Designing a minibinder against a flavin reductase-like domain

The site on this flavin reductase-like domain-containing protein mixes lysines and arginines with acidic, aromatic and aliphatic side chains. A binder must cover that surface while compensating for the water it strips from polar groups.

Target sequence: MGFHEIKIQDFNLNPFTSTGKDWSLVTAGDENGINTMTVTWGMMGYLWRGPVISVYIRPTRYTKKFVDEQNCFSLSFFNGYKKELHVLGLKSGRDVDKIAEVGFNPIFLDGVPAFEEAKLVIVAEKLYIDDIKPENFIDKSIPEKLYTKEDPHIVYTGRVKKIYVKD

Starting binder, 68 residues: SVEEDRDYLNFLRQNLAVMDRKENGLPTEGMTLKDLDGHVLDGEKMQMLMEWYPAVKEQIKDLEAKLQ

Predicted complex (target, then binder):
Amino acid sequence: MGFHEIKIQDFNLNPFTSTGKDWSLVTAGDENGINTMTVTWGMMGYLWRGPVISVYIRPTRYTKKFVDEQNCFSLSFFNGYKKELHVLGLKSGRDVDKIAEVGFNPIFLDGVPAFEEAKLVIVAEKLYIDDIKPENFIDKSIPEKLYTKEDPHIVYTGRVKKIYVKD
Amino acid sequence: SVEEDRDYLNFLRQNLAVMDRKENGLPTEGMTLKDLDGHVLDGEKMQMLMEWYPAVKEQIKDLEAKLQ
């Protein structure tokens, strides 16, 4: 409703601008409850003989619980909504109903939660989970800045199952 | 609205000053990072906002251009 599936090979967002510069939402859950958080980091490509995305979640984020519990998650991209995405990234669903606060409308695409307000939604099935290991960095300034006081991100790599674009 | 964009820009600018200092290992001089409701951000929330440092700078540039 309001979205149509595209062929994966027709996906045309530039990963070098759609991640890092633009914000997106990683979302997981089912009809009993969903949660989401704003992310800027991400990877997209071809690995293990198929299309994949990776998202990066610190172990302390409430959304990690939802991603861990589900086989699938979604990654949603937006045209605008920066203030709403700011709220969704800084507030915890543990503390408030942040989705209702920003007025976003949950929907399900291929059984995976997302939002009516998105322009594009990637639905992925988890394939691989790993910890970033600070000792593996060649440029040691990276873990020194990011991982001395907080635990490294968990990497969730998922097989791209479907891509939806707003009608 | 223009008014909402201006308020959000002011919010981002206030946090950017603190974020610049934290990014460069400088004292923050008693200033704190705050959410949109004015609550102090610490722990994981401060960490999340610092991960957004490049995106915040870009959004400020975009809003400044839009509001000129």
């Amino acid at each position: 409703m309001g979205f149509h599936e595209i062929k994966i090979q027709d996906f045309n967002l530039n990963p070098f601008t759609s991640t890092g510069k633009d914000w997106s939402l990683v979302t997981a859950g089912d009809e009993n409850g969903i949660n989401t958080m704003t992310v800027t980091w991400g990877m997209m490509g071809y690995l293990w003989r198929g299309p994949v995305i990776s998202v990066y979640i610190r172990p302390t984020r409430y959304t990690k619980k939802f991603v861990d519990e589900q086989n699938c998650f979604s990654l949603s991209f937006f045209n605008g909504y920066k203030k709403e995405l700011h709220v969704l990234g800084l507030k915890s669903g543990r503390d408030v109903d942040k989705i209702a606060e920003v007025g976003f409308n949950p929907i399900f695409l291929d059984g995976v939660p997302a939002f009516e307000e998105a322009k594009l939604v990637i639905v992925a099935e988890k394939l691989y989970i790993d910890d970033i290991k600070p000792e593996n960095f060649i440029d040691k300034s990276i873990p020194e800045k990011l991982y001395t006081k907080e635990d490294p991100h968990i990497v969730y790599t998922g097989r791209v199952k479907k891509i939806y674009v707003k009608d | 609205s223009v008014e909402e964009d201006r308020d959000y820009l002011n919010f981002l600018r206030q946090n950017l000053a603190v974020m610049d200092r934290k990014e460069n290992g400088l004292p923050t001089e008693g200033m704190t990072l705050k959410d949109l409701d004015g609550h102090v951000l610490d722990g994981e929330k401060m960490q999340m906002l610092m991960e957004w440092y490049p995106a915040v700078k870009e959004q400020i540039k975009d809003l400044e251009a839009k509001l000129q």

All structures and outcomes here come from computation, and none is measured. Each variant is made from the current lead, the best design so far, and mutations always belong to the binder.

Variant 1 carries H39L and Q59E. Binder His39 has no stable contact, while Gln59 rests against target Trp23 and Lys82. If we introduce both, does binding go down?

Result: No, predicted binding goes up, and both mutations are kept. Leu39 meets target Leu90 and Lys91, and Glu59 forms a salt bridge with target Lys82. Either nonpolar contact or charge pairing could explain the gain.

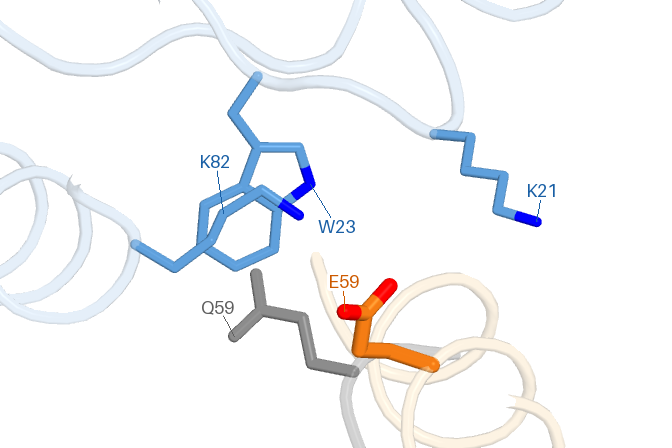
Q59E is shown with target Lys21, Trp23 and Lys82, with the old side chain gray, the new one orange and target residues blue. These views use one predicted model apiece and draw its polar contacts as dashes; some don't hold up in repeat predictions, and the text doesn't count them.

Variant 2 carries E23L and D62Y. Binder Glu23 and Asp62 pair with target Lys145 and Lys21, respectively. Do these mutations tend to improve or spoil binding?

Result: They are predicted to spoil it badly, so the lead stands. Leu23 has no lasting partner, and Tyr62 only grazes target Lys21. Losing the salt bridges is the likely cost.

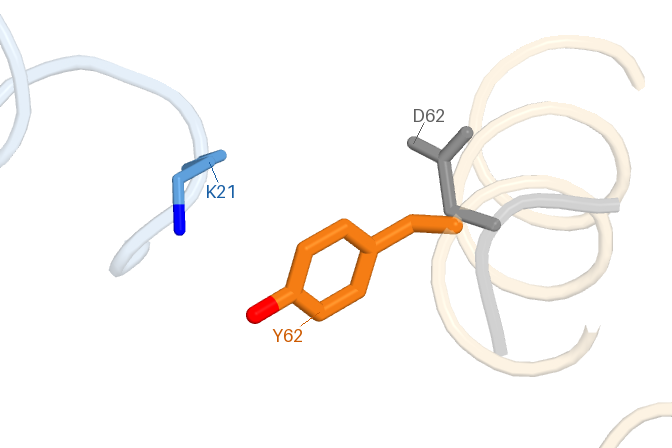
D62Y is shown beside target Lys21, with the old binder overlaid on the new pose.

Variant 3 carries L36D and E44Y. Binder Leu36 brushes target Val87, Leu90 and Lys91, and Glu44 pairs with target Arg61. Does this compromise binding relative to the current lead?

Result: Yes, severely in the prediction, and both are discarded. The binder cannot be placed reliably, so there are no new contacts to explain the loss.

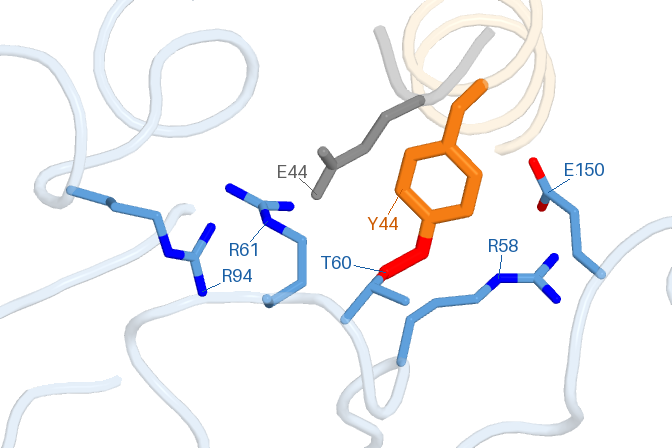
E44Y is shown with target Arg58, Thr60, Arg61, Arg94 and Glu150.

Variant 4 carries only L33V, in the binder's first strand, where Leu33 lightly touches target Leu90. Does the binder now bind more or less avidly?

Result: Far less avidly, the prediction suggests, and the lead stands. Val33 makes no stable contact, and the links from binder Glu44 to target Arg61 and binder Gln47 to target Arg58 and Asp151 disappear. The effect may be indirect, through the seating of the binder's loop.

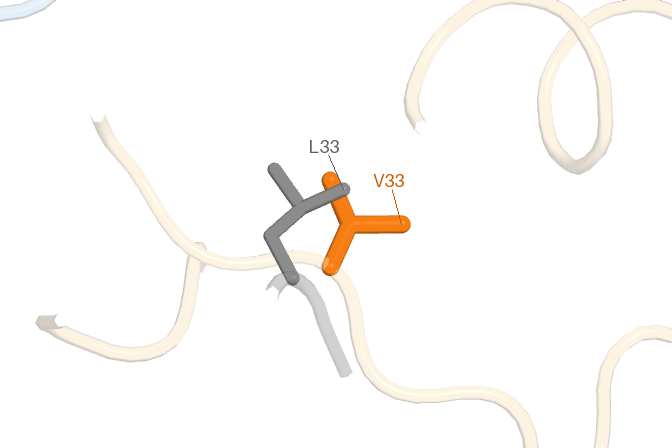
L33V is shown with the old binder overlaid on the new pose and no target residue near enough to draw.

Variant 5 carries D35S, L49D, W52Y and P54L. Binder Asp35 grazes target Lys83, Leu49 touches target Leu90, and Pro54 has no regular partner. Binder Trp52 lies against target Trp23, Thr38, Thr40, His86, Gly89 and Leu90. How does this variant stack up against the current lead?

Result: Ahead of it in predicted binding, and all four carry forward. The pose shifts. Asp49 pairs with target Arg61, despite nearby Glu150, and Tyr52 hydrogen-bonds to target His86 while still touching Trp23 and Leu90. Leu54 reaches target Lys145, and Ser35 brushes target Val87. The new polar pairings plausibly help, but no single mutation can be credited.

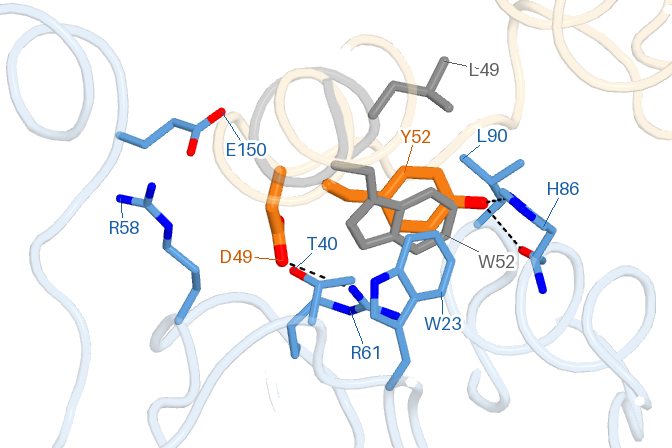
W52Y and L49D are shown with target residues including Trp23, Arg61, His86 and Leu90.

Variant 6 carries R6E and L36E. Binder Arg6 has no stable contact, while Leu36 now sits against target Lys83, Glu84 and Val102. If we introduce both, does binding go down?

Result: No, it is predicted to go up, and this becomes the lead. Neither glutamate holds a contact, though binder Gln47 gains one with target Ser92. The contacts explain little; extra negative charge may suit the site's many basic residues.

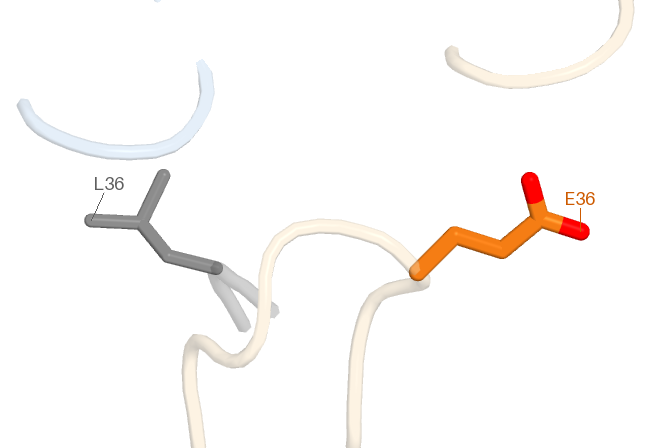
L36E is shown with the old binder overlaid on the new pose and no target residue in drawing range.

Variant 7 carries Y8H, S35F, E51F and E59D. Binder Tyr8 touches target Lys82, Lys83 and His86, and Ser35 touches target Lys83. Binder Glu51 pairs with target Arg58 and hydrogen-bonds to His153, while binder Glu59 does likewise with target Lys82 and His86. Is this set likely to improve or spoil binding?

Result: It is expected to spoil it greatly, and is dropped. Phe51 touches target Thr40 and Trp41 but cannot make glutamate's polar bonds. His8 loses target Lys83, and the shorter Asp59 keeps only target Lys82. These losses probably outweigh Phe35's contact with target Lys83 and Val87.

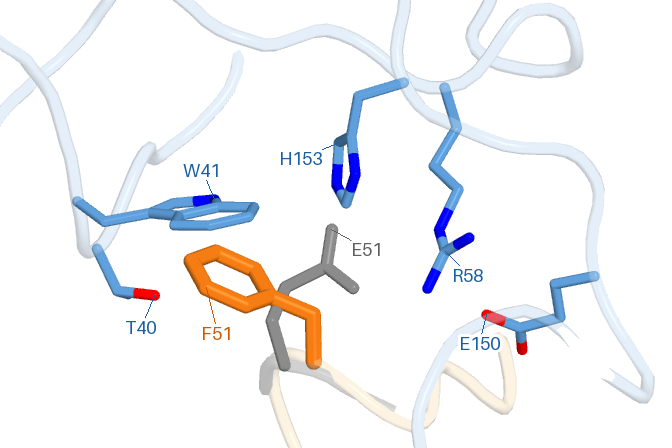
E51F is shown with target Thr40, Trp41, Arg58, Glu150 and His153.

Variant 8 carries only N15I, in the binder's first helix, where Asn15 just reaches target Leu90. Does it compromise binding relative to the current lead?

Result: No, it is a predicted improvement, and is kept. Ile15 nestles against target His86 and Leu90, and binder Gln47 gains contacts with target Leu90 and Lys91. A nonpolar side chain likely covers this ring and leucine better than an amide does.

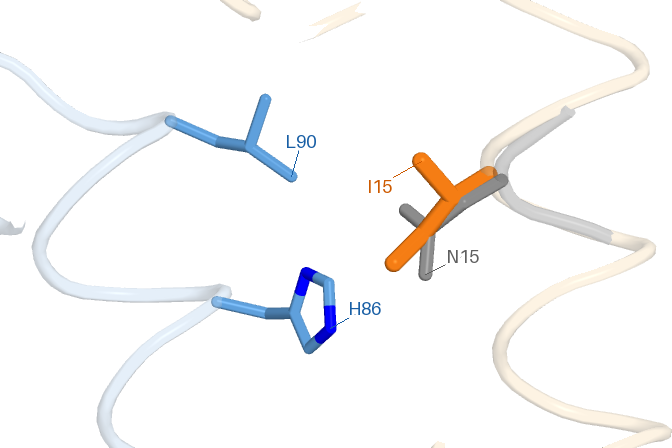
N15I is shown with target His86 and Leu90.

Variant 9 carries D49L and E59Q, restoring two starting residues. Binder Asp49 pairs with target Arg61, and Glu59 engages target Trp23, Lys82 and His86. Afterwards, does the binder bind more or less avidly?

Result: Much less avidly, as modelled, so the lead is unchanged. No trustworthy pose emerges. Removing both acids from their basic partners is a plausible cause.

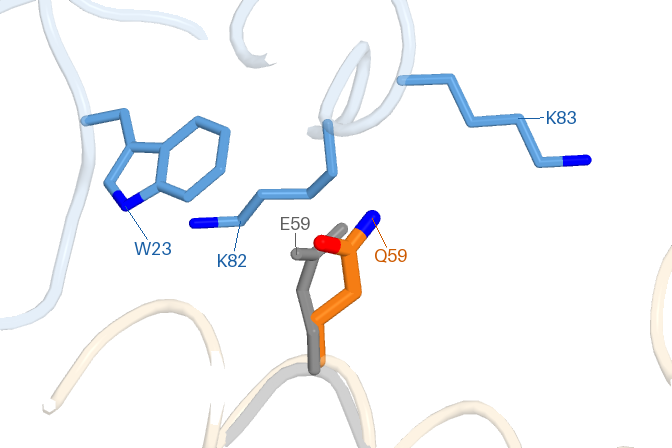
E59Q is shown with target Trp23, Lys82 and Lys83, with the old binder overlaid on the new pose.

Variant 10 carries F11D and M50D. Binder Phe11 lies on target Lys83 and His86, and Met50 on target Lys145 and Leu146. How does it compare with the current lead?

Result: Behind it in predicted binding, and it is set aside. Asp11 pairs with target Lys83, but binder Asp7 loses that partner. Asp50 pairs with target Lys149 but sits near the like charge of target Glu150. The new salt bridges apparently do not repay the lost nonpolar contact.

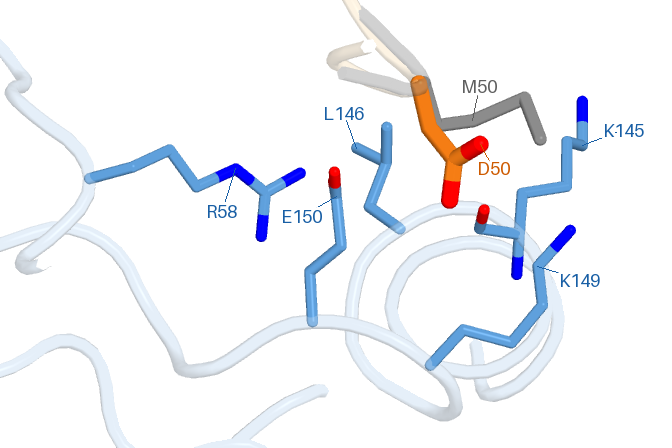
M50D is shown with target Arg58, Lys145, Leu146, Lys149 and Glu150.

Variant 11 carries A17E and I60V. Binder Ala17 and Ile60 lie in helices, without stable target contacts. If we change both, does binding go down?

Result: No, predicted binding holds about steady, and the lead stays. Neither new residue engages the target, which probably explains the indifference.

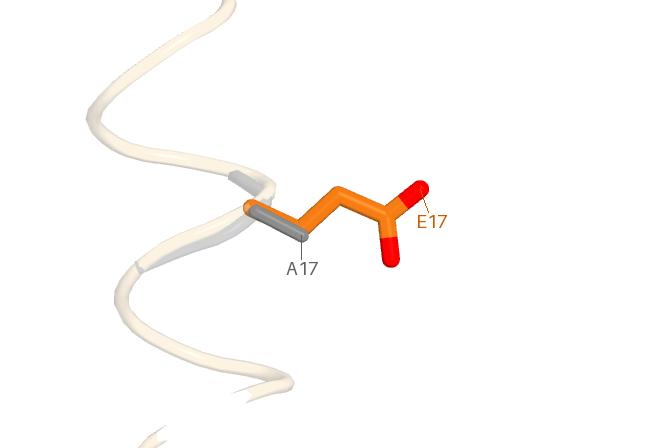
A17E is shown with no target residue close enough to draw.

Variant 12 carries D49M and E59Q. Binder Asp49 and Glu59 form salt bridges with target Arg61 and Lys82, respectively. Does this pair tend to improve or spoil binding?

Result: It tends to spoil predicted binding, and is not kept. Met49 leans on target Arg61, and Gln59 retains target Trp23 and His86, but both salt bridges vanish. Together with variant 9, this suggests that charge matters at one or both positions.

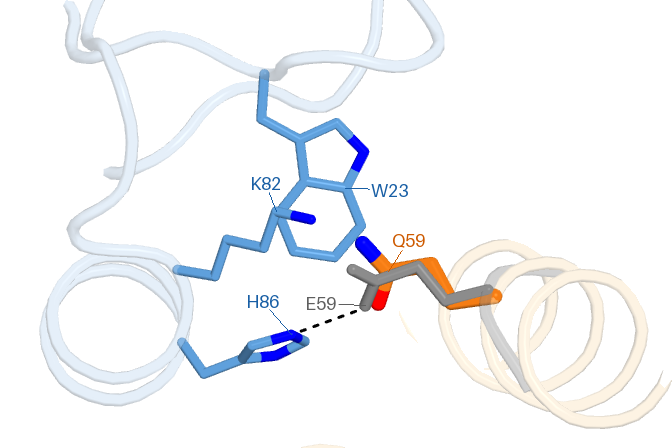
E59Q is shown with target Trp23, Lys82 and His86.

Variant 13 carries F11S and L41E. Binder Phe11 covers target Lys83 and His86, while Leu41, in the second strand, meets target Val87, Leu90 and Lys91. Is binding compromised relative to the current lead?

Result: Yes, the predicted loss is large, and the lead stands. Neither Ser11 nor Glu41 holds a contact. Leaving the target helix less covered is the likely reason, though the two effects cannot be separated.

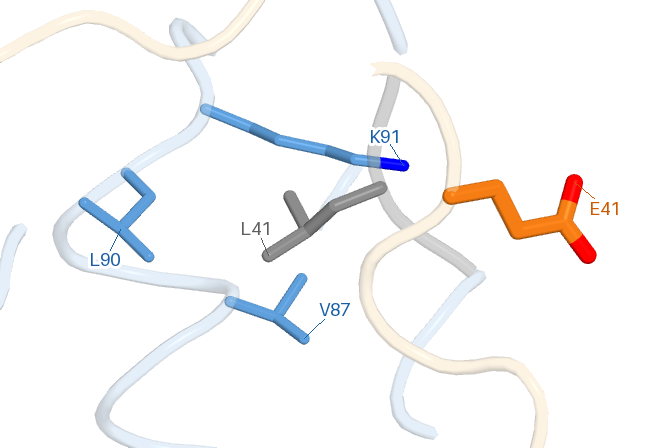
L41E is shown with target Val87, Leu90 and Lys91.

Variant 14 carries Y8K, Y52N, E59L and D62W. Binder Tyr8, Tyr52 and Glu59 all hydrogen-bond to target His86, while Glu59 and Asp62 pair with target Lys82 and Lys21, respectively. Does this binder bind more or less avidly?

Result: Far less avidly, by prediction, and nothing carries forward. Lys8 and Trp62 find no stable partners, Asn52 only skims the surface, and Leu59 keeps just target Trp23. Dismantling the contacts around target His86 and the lysines probably accounts for the fall.

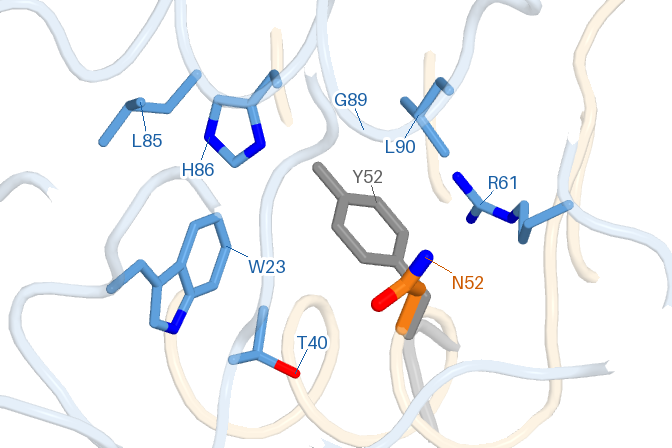
Y52N is shown with target residues including Thr40, Arg61, His86 and Gly89.

Variant 15 carries I15Y and L39Y. Binder Ile15 touches target His86 and Leu90, and Leu39 now lies among target Lys83, Glu84, Val87 and Val102. How does it stack up against the current lead?

Result: Behind it in computed binding, so the lead remains. Tyr39 keeps its neighbours and adds a hydrogen bond to target Glu84, but binder Tyr15 and Glu59 lose their links to target His86. The larger rings may fit less well.

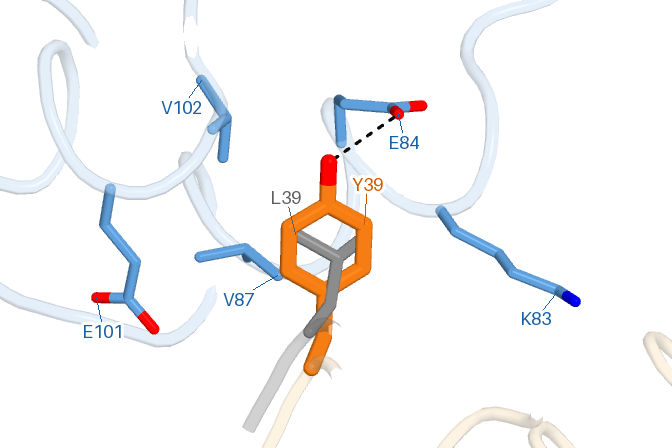
L39Y is shown with target Lys83, Glu84, Val87, Glu101 and Val102.

Variant 16 carries D37P and A55V. Binder Asp37 pairs with target Lys83 near the acidic Glu84, and binder Ala55 touches target Trp23 and Thr40. If we introduce both, does binding drop?

Result: No, it is predicted to stay roughly level, and the lead is retained. Val55 keeps alanine's partners, and Pro37 grazes target Glu84. New hydrogen bonds from binder Ser35 and the Glu36 backbone to target Lys83 may offset the lost salt bridge.

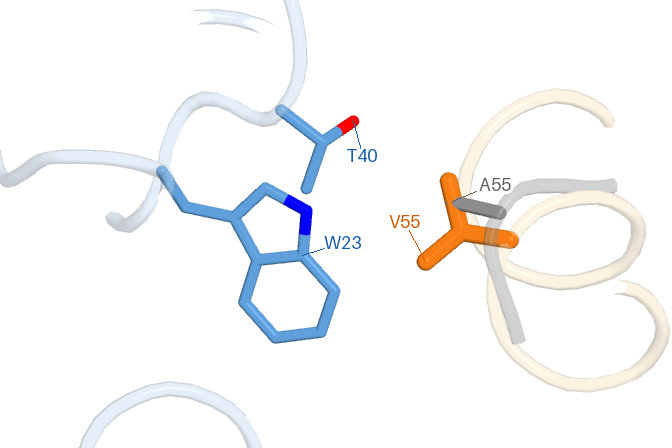
A55V is shown with target Trp23 and Thr40.

The best design is variant 8, predicted to bind far better than the start. It carries R6E, N15I, D35S, L36E, H39L, L49D, W52Y, P54L and Q59E.

Final sequence: SVEEDEDYLNFLRQILAVMDRKENGLPTEGMTLKSEDGLVLDGEKMQMDMEYYLAVKEEIKDLEAKLQ

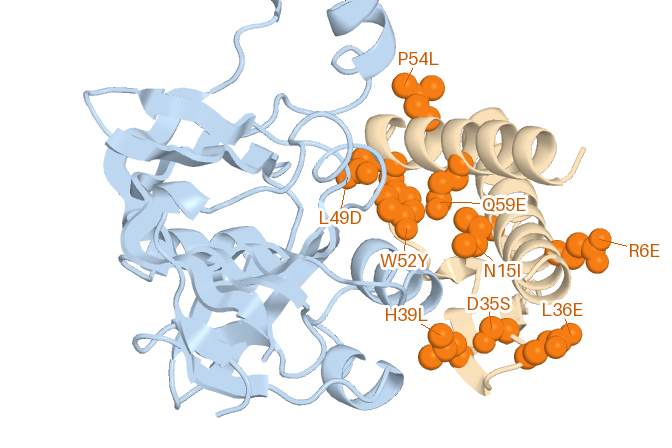
The final complex is shown with the target pale blue, the binder pale orange and side chains that differ from the start as orange spheres.

The predictions favor nonpolar cover for the target helix from Lys83 to Leu90, supplied by binder Phe11, Ile15, Leu39 and Leu41, with binder Tyr8 and Tyr52 hydrogen-bonding to target His86. Binder Met50 and Leu54 add nonpolar contact around target Lys145. Of the gains, only that from Ile15 is isolated by a single mutation.

Around this core, they favor acids facing basic residues: binder Asp49, Glu51, Glu59 and Asp62 opposite target Arg61, Arg58, Lys82 and Lys21, respectively. They disfavor sets of mutations that neutralize these acids, make the nonpolar contacts polar, or put tyrosine at both binder positions 15 and 39. They also disfavor valine in place of binder Leu33, at least in the earlier pose, even though that leucine hardly meets the target.